# Fitting a minibinder to an AlpA family phage regulatory protein

How do you cover an exposed tryptophan when it sits among arginines, lysines and serines? That is the problem posed by this site on an AlpA family phage regulatory protein from Gammaproteobacteria, where nonpolar surface and positive charge lie close together across helix, strand and loop.

Target: MKAEFNSPTSEERLQVLRNNGEPHDRLVREKERQHITSVSRSTAWKLEQVGQFPLRKSIGLKSCGWLLSDLLYWISER

Starting binder, a 91-residue helical miniprotein: SDYDRLAELREEAARVLAENREALGERKREVMKKAKKLGKYKSPEDFLDLFLDLAIAVSKAVEGDPEKAFIKKRIAALALSAFEIVERMLQ

Backbone model:
Amino acid sequence: MKAEFNSPTSEERLQVLRNNGEPHDRLVREKERQHITSVSRSTAWKLEQVGQFPLRKSIGLKSCGWLLSDLLYWISER
Amino acid sequence: SDYDRLAELREEAARVLAENREALGERKREVMKKAKKLGKYKSPEDFLDLFLDLAIAVSKAVEGDPEKAFIKKRIAALALSAFEIVERMLQ
């Protein structure tokens, strides 16, 4: 089964943020990401490897995160 | 045994990283330390957590360099194999 994740447009990002009461986009780290998406660390990693989850972004040298709008958009397509 | 298969995956990961140590650049020490921790796992679940830590560290070490991307891909394939084995062990 294939459910490729494609980046939302700027308009789509604004819409999902509004729909969720979020005034601004932001980077979300692993613990909060698990809470928002209800997907375990290992499951999110597996989905990312096959293009079915938003790509994590490097935050400086030692940490990673996701754009909140990517996560909310991913959820809206479930 | 399933534990023998986990040991084989750890050994192959260590071999890949040792062969490509210099390609890991500034993150070499961090990556090699995580590779060693894999041999000290406390449970199959812990093995997966440690392997995922390693895979992420490798991905960051080679980020942005297409000539080094094979290292990340090899380690990720081994991690996926570990997930399969551990899932069976926990049933």

All structures and outcomes here are computed predictions, and none comes from an assay. Each variant is compared with the parent, meaning the best design up to that point.

## 1. F83Y

Carrying F83Y, the modelled complex appears more stable than the parent. On binder helix 4, Phe83 lies against target Ser42, Trp45 and Lys46. Tyrosine keeps Ser42 and Lys46, but both it and binder Ala76 lose touch with Trp45. Its hydroxyl may suit the polar surroundings, though the contacts don't explain the gain. Tyr83 is kept.

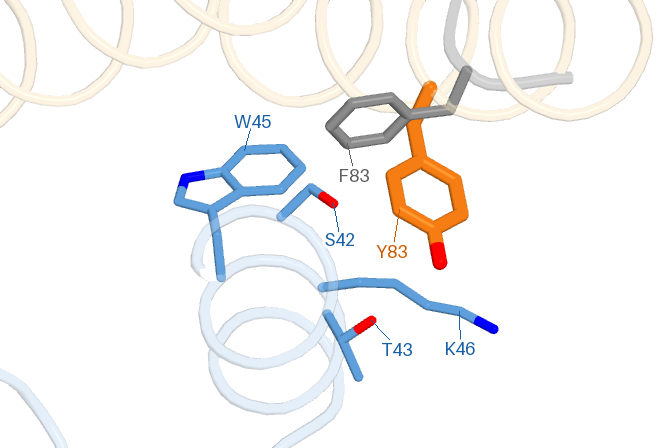
F83Y beside target Ser42, Thr43, Trp45 and Lys46, with the old side chain gray, the new one orange and target residues blue. These views use one predicted model apiece and draw its polar contacts as dashes; the text follows the consensus of the predictions, so the two can differ.

## 2. D53K and Y83K

If you make D53K and Y83K, predicted binding drops sharply, and no reliable pose emerges. In the parent, Asp53 on helix 3 forms a salt bridge with target Arg41, while Tyr83 touches target Lys46. Both new lysines would face positive charge, so repulsion is plausible, but their effects can't be separated.

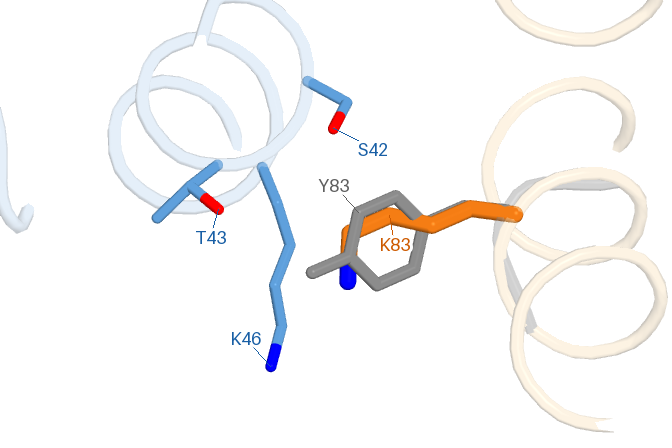
Y83K laid onto the parent's pose, near target Ser42, Thr43 and Lys46.

## 3. K60F

Following K60F, the complex is predicted to be more stable. Lys60 on helix 3 hydrogen-bonds to the backbone of target Gly60, Leu61 and Ser63, and touches Cys64. Phenylalanine gives up those bonds to lie across target Arg56, Lys57, Ser58 and Cys64.

Elsewhere, binder Arg27 gains a hydrogen bond to Ser58, Ala76 regains Trp45, and Leu80 meets Lys46. Broad packing probably serves this patch better than a flexible cation does. Phe60 joins the parent.

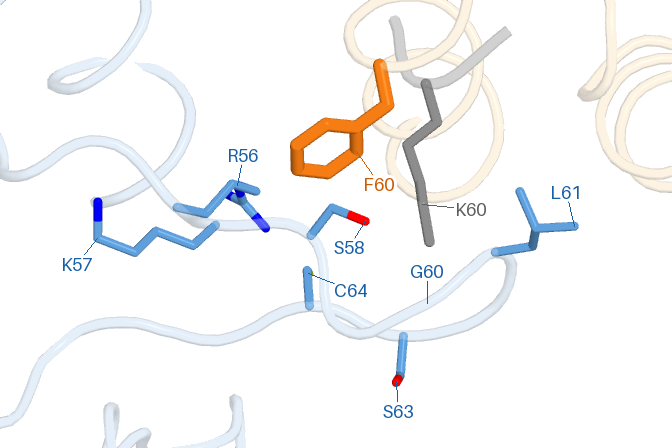
K60F with target Arg56, Lys57, Ser58, Gly60, Leu61, Ser63 and Cys64.

## 4. F60N

In the model, the F60N variant seems to bind less strongly than the parent. Asparagine only grazes target Ser58 and Cys64, and binder Ala76 and Leu80 lose their contacts too. A short amide apparently cannot cover what the ring does, so Phe60 stays.

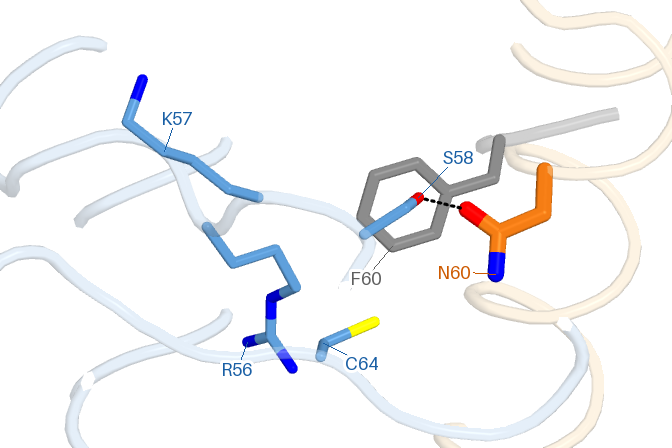
F60N beside target Arg56, Lys57, Ser58 and Cys64.

## 5. R27S and L52N

With R27S and L52N, the computed complex looks far less stable, and its geometry is uncertain. The parent's Arg27, on helix 2, engages target Ser58 and Leu61, while Leu52, on helix 3, rests against Arg41, Ser42 and Trp45. Serine lacks arginine's reach and asparagine lacks leucine's nonpolar surface; either could be responsible.

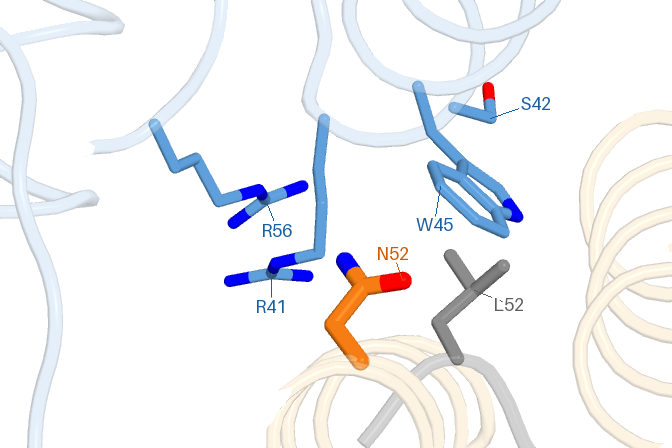
L52N near target Arg41, Ser42, Trp45 and Arg56.

## 6. A55R

Make A55R, and expected binding falls steeply, with no dependable placement on the target. Ala55 on helix 3 sits against target Trp45. Arginine can stack on tryptophan, but where a methyl group already makes contact, there is probably no room for it.

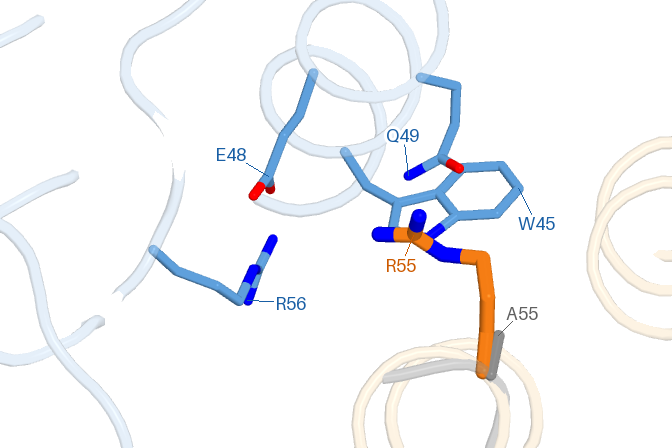
A55R overlaid on the parent's pose, with target Trp45, Glu48, Gln49 and Arg56.

## 7. L80I

After L80I, predicted stability is about the same. On helix 4, leucine touches target Lys46, whereas isoleucine touches Trp45. This looks like an even trade between similarly sized hydrophobes, and the parent keeps Leu80.

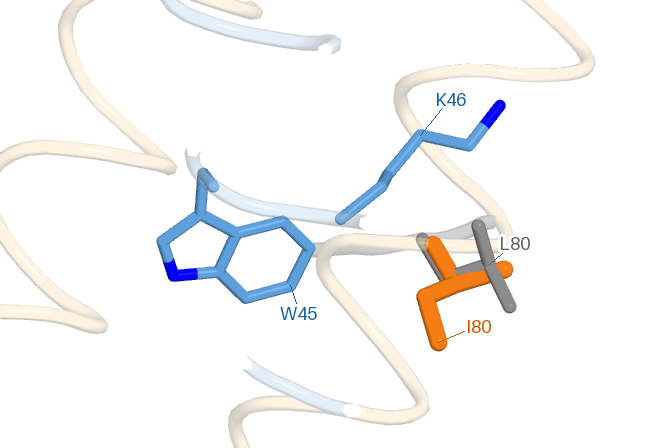
L80I beside target Trp45 and Lys46.

## 8. F60D

The F60D variant is predicted to bind much less strongly than the parent. Acid near target Arg56 and Lys57 sounds attractive, but aspartate merely brushes Ser58. The ring's packing disappears, along with binder Arg27's hydrogen bond and the Ala76 and Leu80 contacts. A new contact between binder Leu48 and target Ser42 apparently does little to compensate.

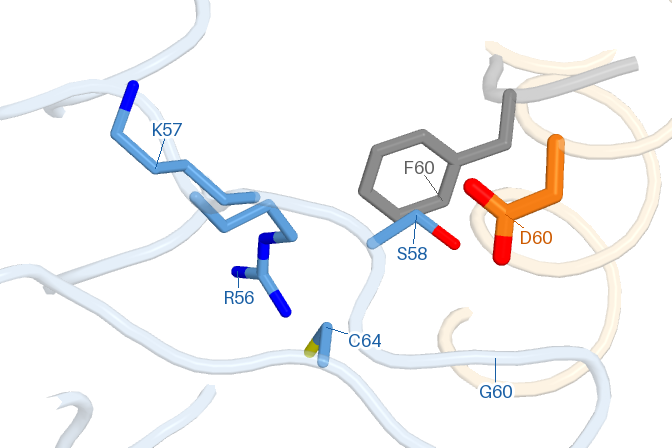
F60D with target Arg56, Lys57, Ser58, Gly60 and Cys64.

## 9. I56V and L80Y

Carrying I56V and L80Y, the modelled complex appears more stable than the parent. Valine on helix 3 preserves isoleucine's contact with target Arg56. Tyr80 spans target Trp45, Lys46 and Gln49, where leucine reaches only Lys46. Binder Asp49 also meets target Arg41, and Tyr83 hydrogen-bonds to Lys46, although Arg27 loses its bond to Ser58.

The wider aromatic footprint is a tempting explanation, but neither replacement is tested alone. Both carry forward.

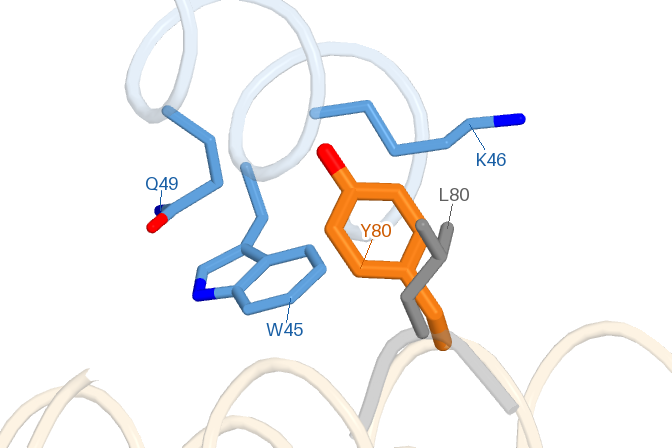
L80Y alongside target Trp45, Lys46 and Gln49.

## 10. L52P

If you introduce L52P, computed binding goes down a long way. Of leucine's partners, target Arg41, Ser42 and Trp45, proline retains only Trp45. Lacking a backbone NH, it may also distort helix 3.

Other contacts shift: binder Arg27 bonds to the backbone of target Gly60 and Leu61, and Leu48 meets Ser42, but Glu26 loses Leu61, Ala76 loses Trp45 and Tyr80 loses Gln49. Leu52 stays.

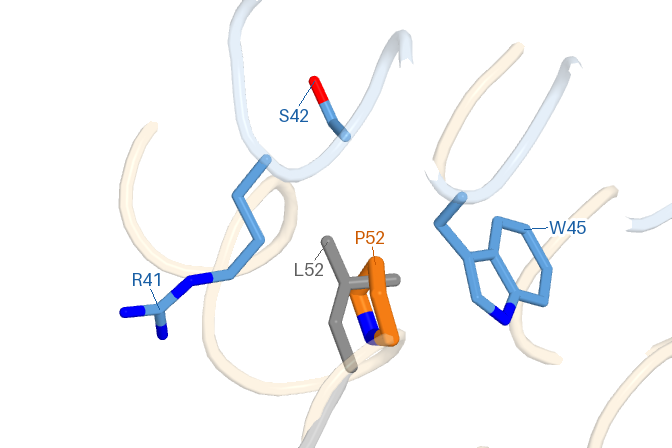
L52P beside target Arg41, Ser42 and Trp45.

## 11. V56N and Y80L

Following V56N and Y80L, the complex is predicted to be much less stable, with no clear binding mode. The variant puts an amide where valine meets target Arg56 and removes the ring spanning Trp45, Lys46 and Gln49. Earlier parents tolerate Leu80, which casts suspicion on Asn56 without isolating it.

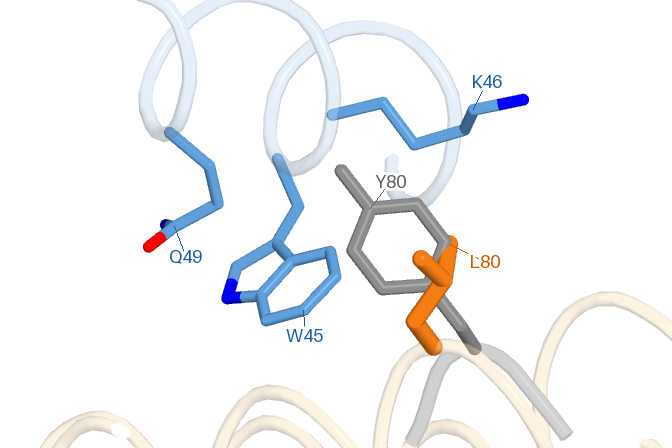
Y80L near target Trp45, Lys46 and Gln49.

## 12. V56Y and F60V

The V56Y and F60V variant seems, by prediction, to bind far more weakly, and its pose is unresolved. In the parent, these residues sit a helical turn apart and both touch target Arg56. Tyrosine may crowd position 56, while valine may leave target Lys57, Ser58 and Cys64 uncovered. Either or both could matter.

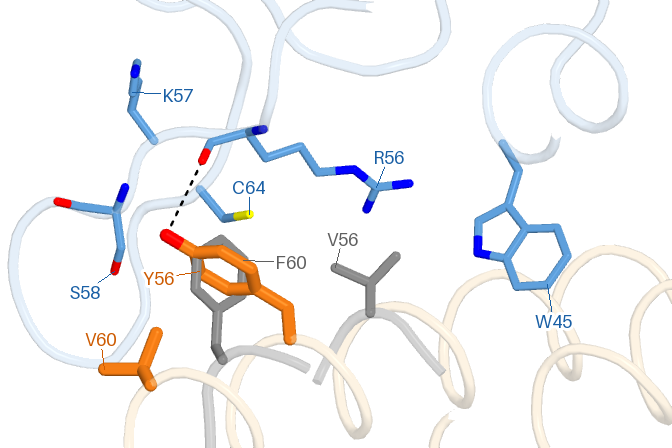
V56Y and F60V with target Trp45, Arg56, Lys57, Ser58 and Cys64.

## 13. Y83I

With Y83I, the computed complex appears more stable than the parent. Isoleucine gives up tyrosine's hydrogen bond to target Lys46, keeps the packing against Ser42 and Lys46, and adds Trp45. Binder Glu87 gains a hydrogen bond to Ser42.

The original phenylalanine also touches Trp45, so that contact is unlikely to be the whole story. Perhaps a compact side chain fits better now that Tyr80 is nearby. Ile83 is kept.

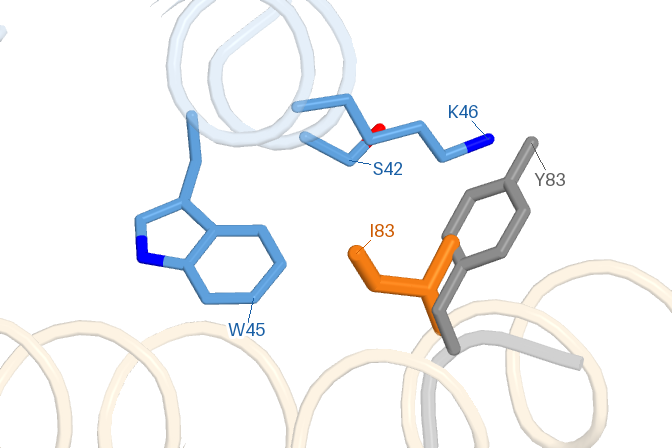
Y83I beside target Ser42, Trp45 and Lys46.

## 14. A79E

Make A79E, and predicted binding plunges, leaving no trustworthy arrangement of the two chains. Ala79 on helix 4 rests on target Trp45. Glutamate would probably crowd the indole and bury a charge against it.

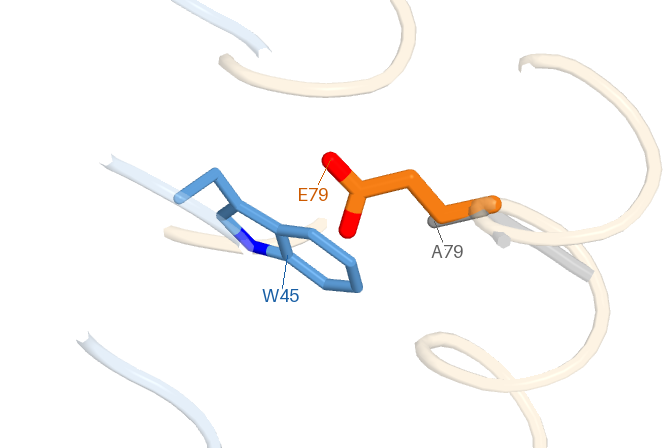
A79E laid onto the parent's pose, next to target Trp45.

## 15. F60D in the current parent

After F60D in this background, the modelled complex is less stable. Aspartate now hydrogen-bonds to target Ser58, and binder Arg27 bonds to the backbone of target Gly60. However, the ring's packing across Arg56, Lys57, Ser58 and Cys64 is gone, and binder Leu52 loses Ser42. The polar bonds apparently don't repay that loss, so Phe60 remains.

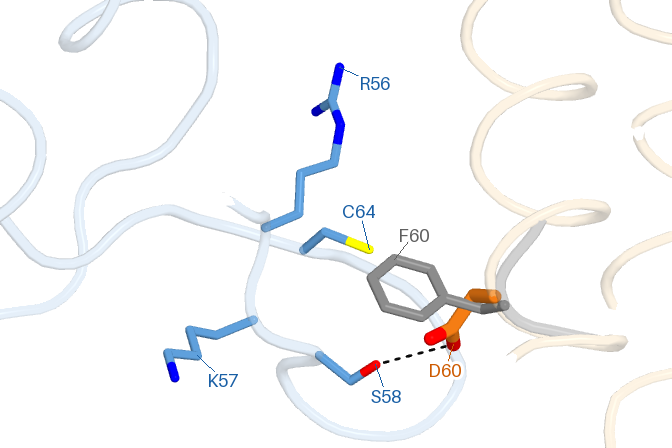
F60D near target Arg56, Lys57, Ser58 and Cys64.

## 16. K33Y

The K33Y variant is expected to bind about as strongly as the parent. Neither side chain at this helix 2 position makes lasting contact with the target, which probably explains the indifference. Lys33 stays.

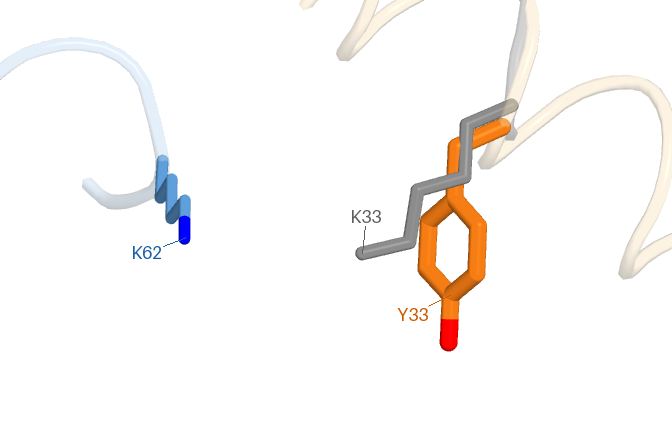
K33Y shown with target Lys62.

## What this target wants

The best design overall is variant 13, which differs from the start by I56V, K60F, L80Y and F83I. It is predicted to bind far better, with a confidently modelled interface.

Final binder: SDYDRLAELREEAARVLAENREALGERKREVMKKAKKLGKYKSPEDFLDLFLDLAVAVSFAVEGDPEKAFIKKRIAALAYSAIEIVERMLQ

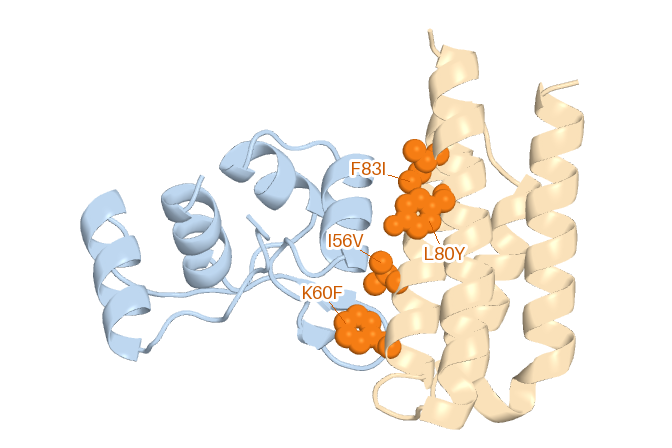
The final complex, with the target pale blue, the binder pale orange and side chains changed from the start as orange spheres.

The predictions favor a close, mostly nonpolar fit around target Trp45: alanines at binder positions 55, 76 and 79, leucine at 52 and isoleucine at 83, with Tyr80 extending to Lys46 and Gln49. On the neighboring patch, they favor an aromatic ring at binder position 60 across target Arg56, Lys57, Ser58 and Cys64, and a branched hydrophobe at 56. Support for Val56 and Tyr80 comes as a pair, and Ala76 is never varied.

Around that core, the final model has binder Asp49 and Asp53 forming salt bridges with target Arg41, and Glu87 hydrogen-bonding to Ser42. Binder Glu26 and Arg27 touch target Leu61, and Glu30 touches Lys62.

The predictions argue against large charged replacements for Ala55 or Ala79, proline at 52, short polar side chains at 60, and lysines at 53 and 83 together, facing a target surface that is already positive.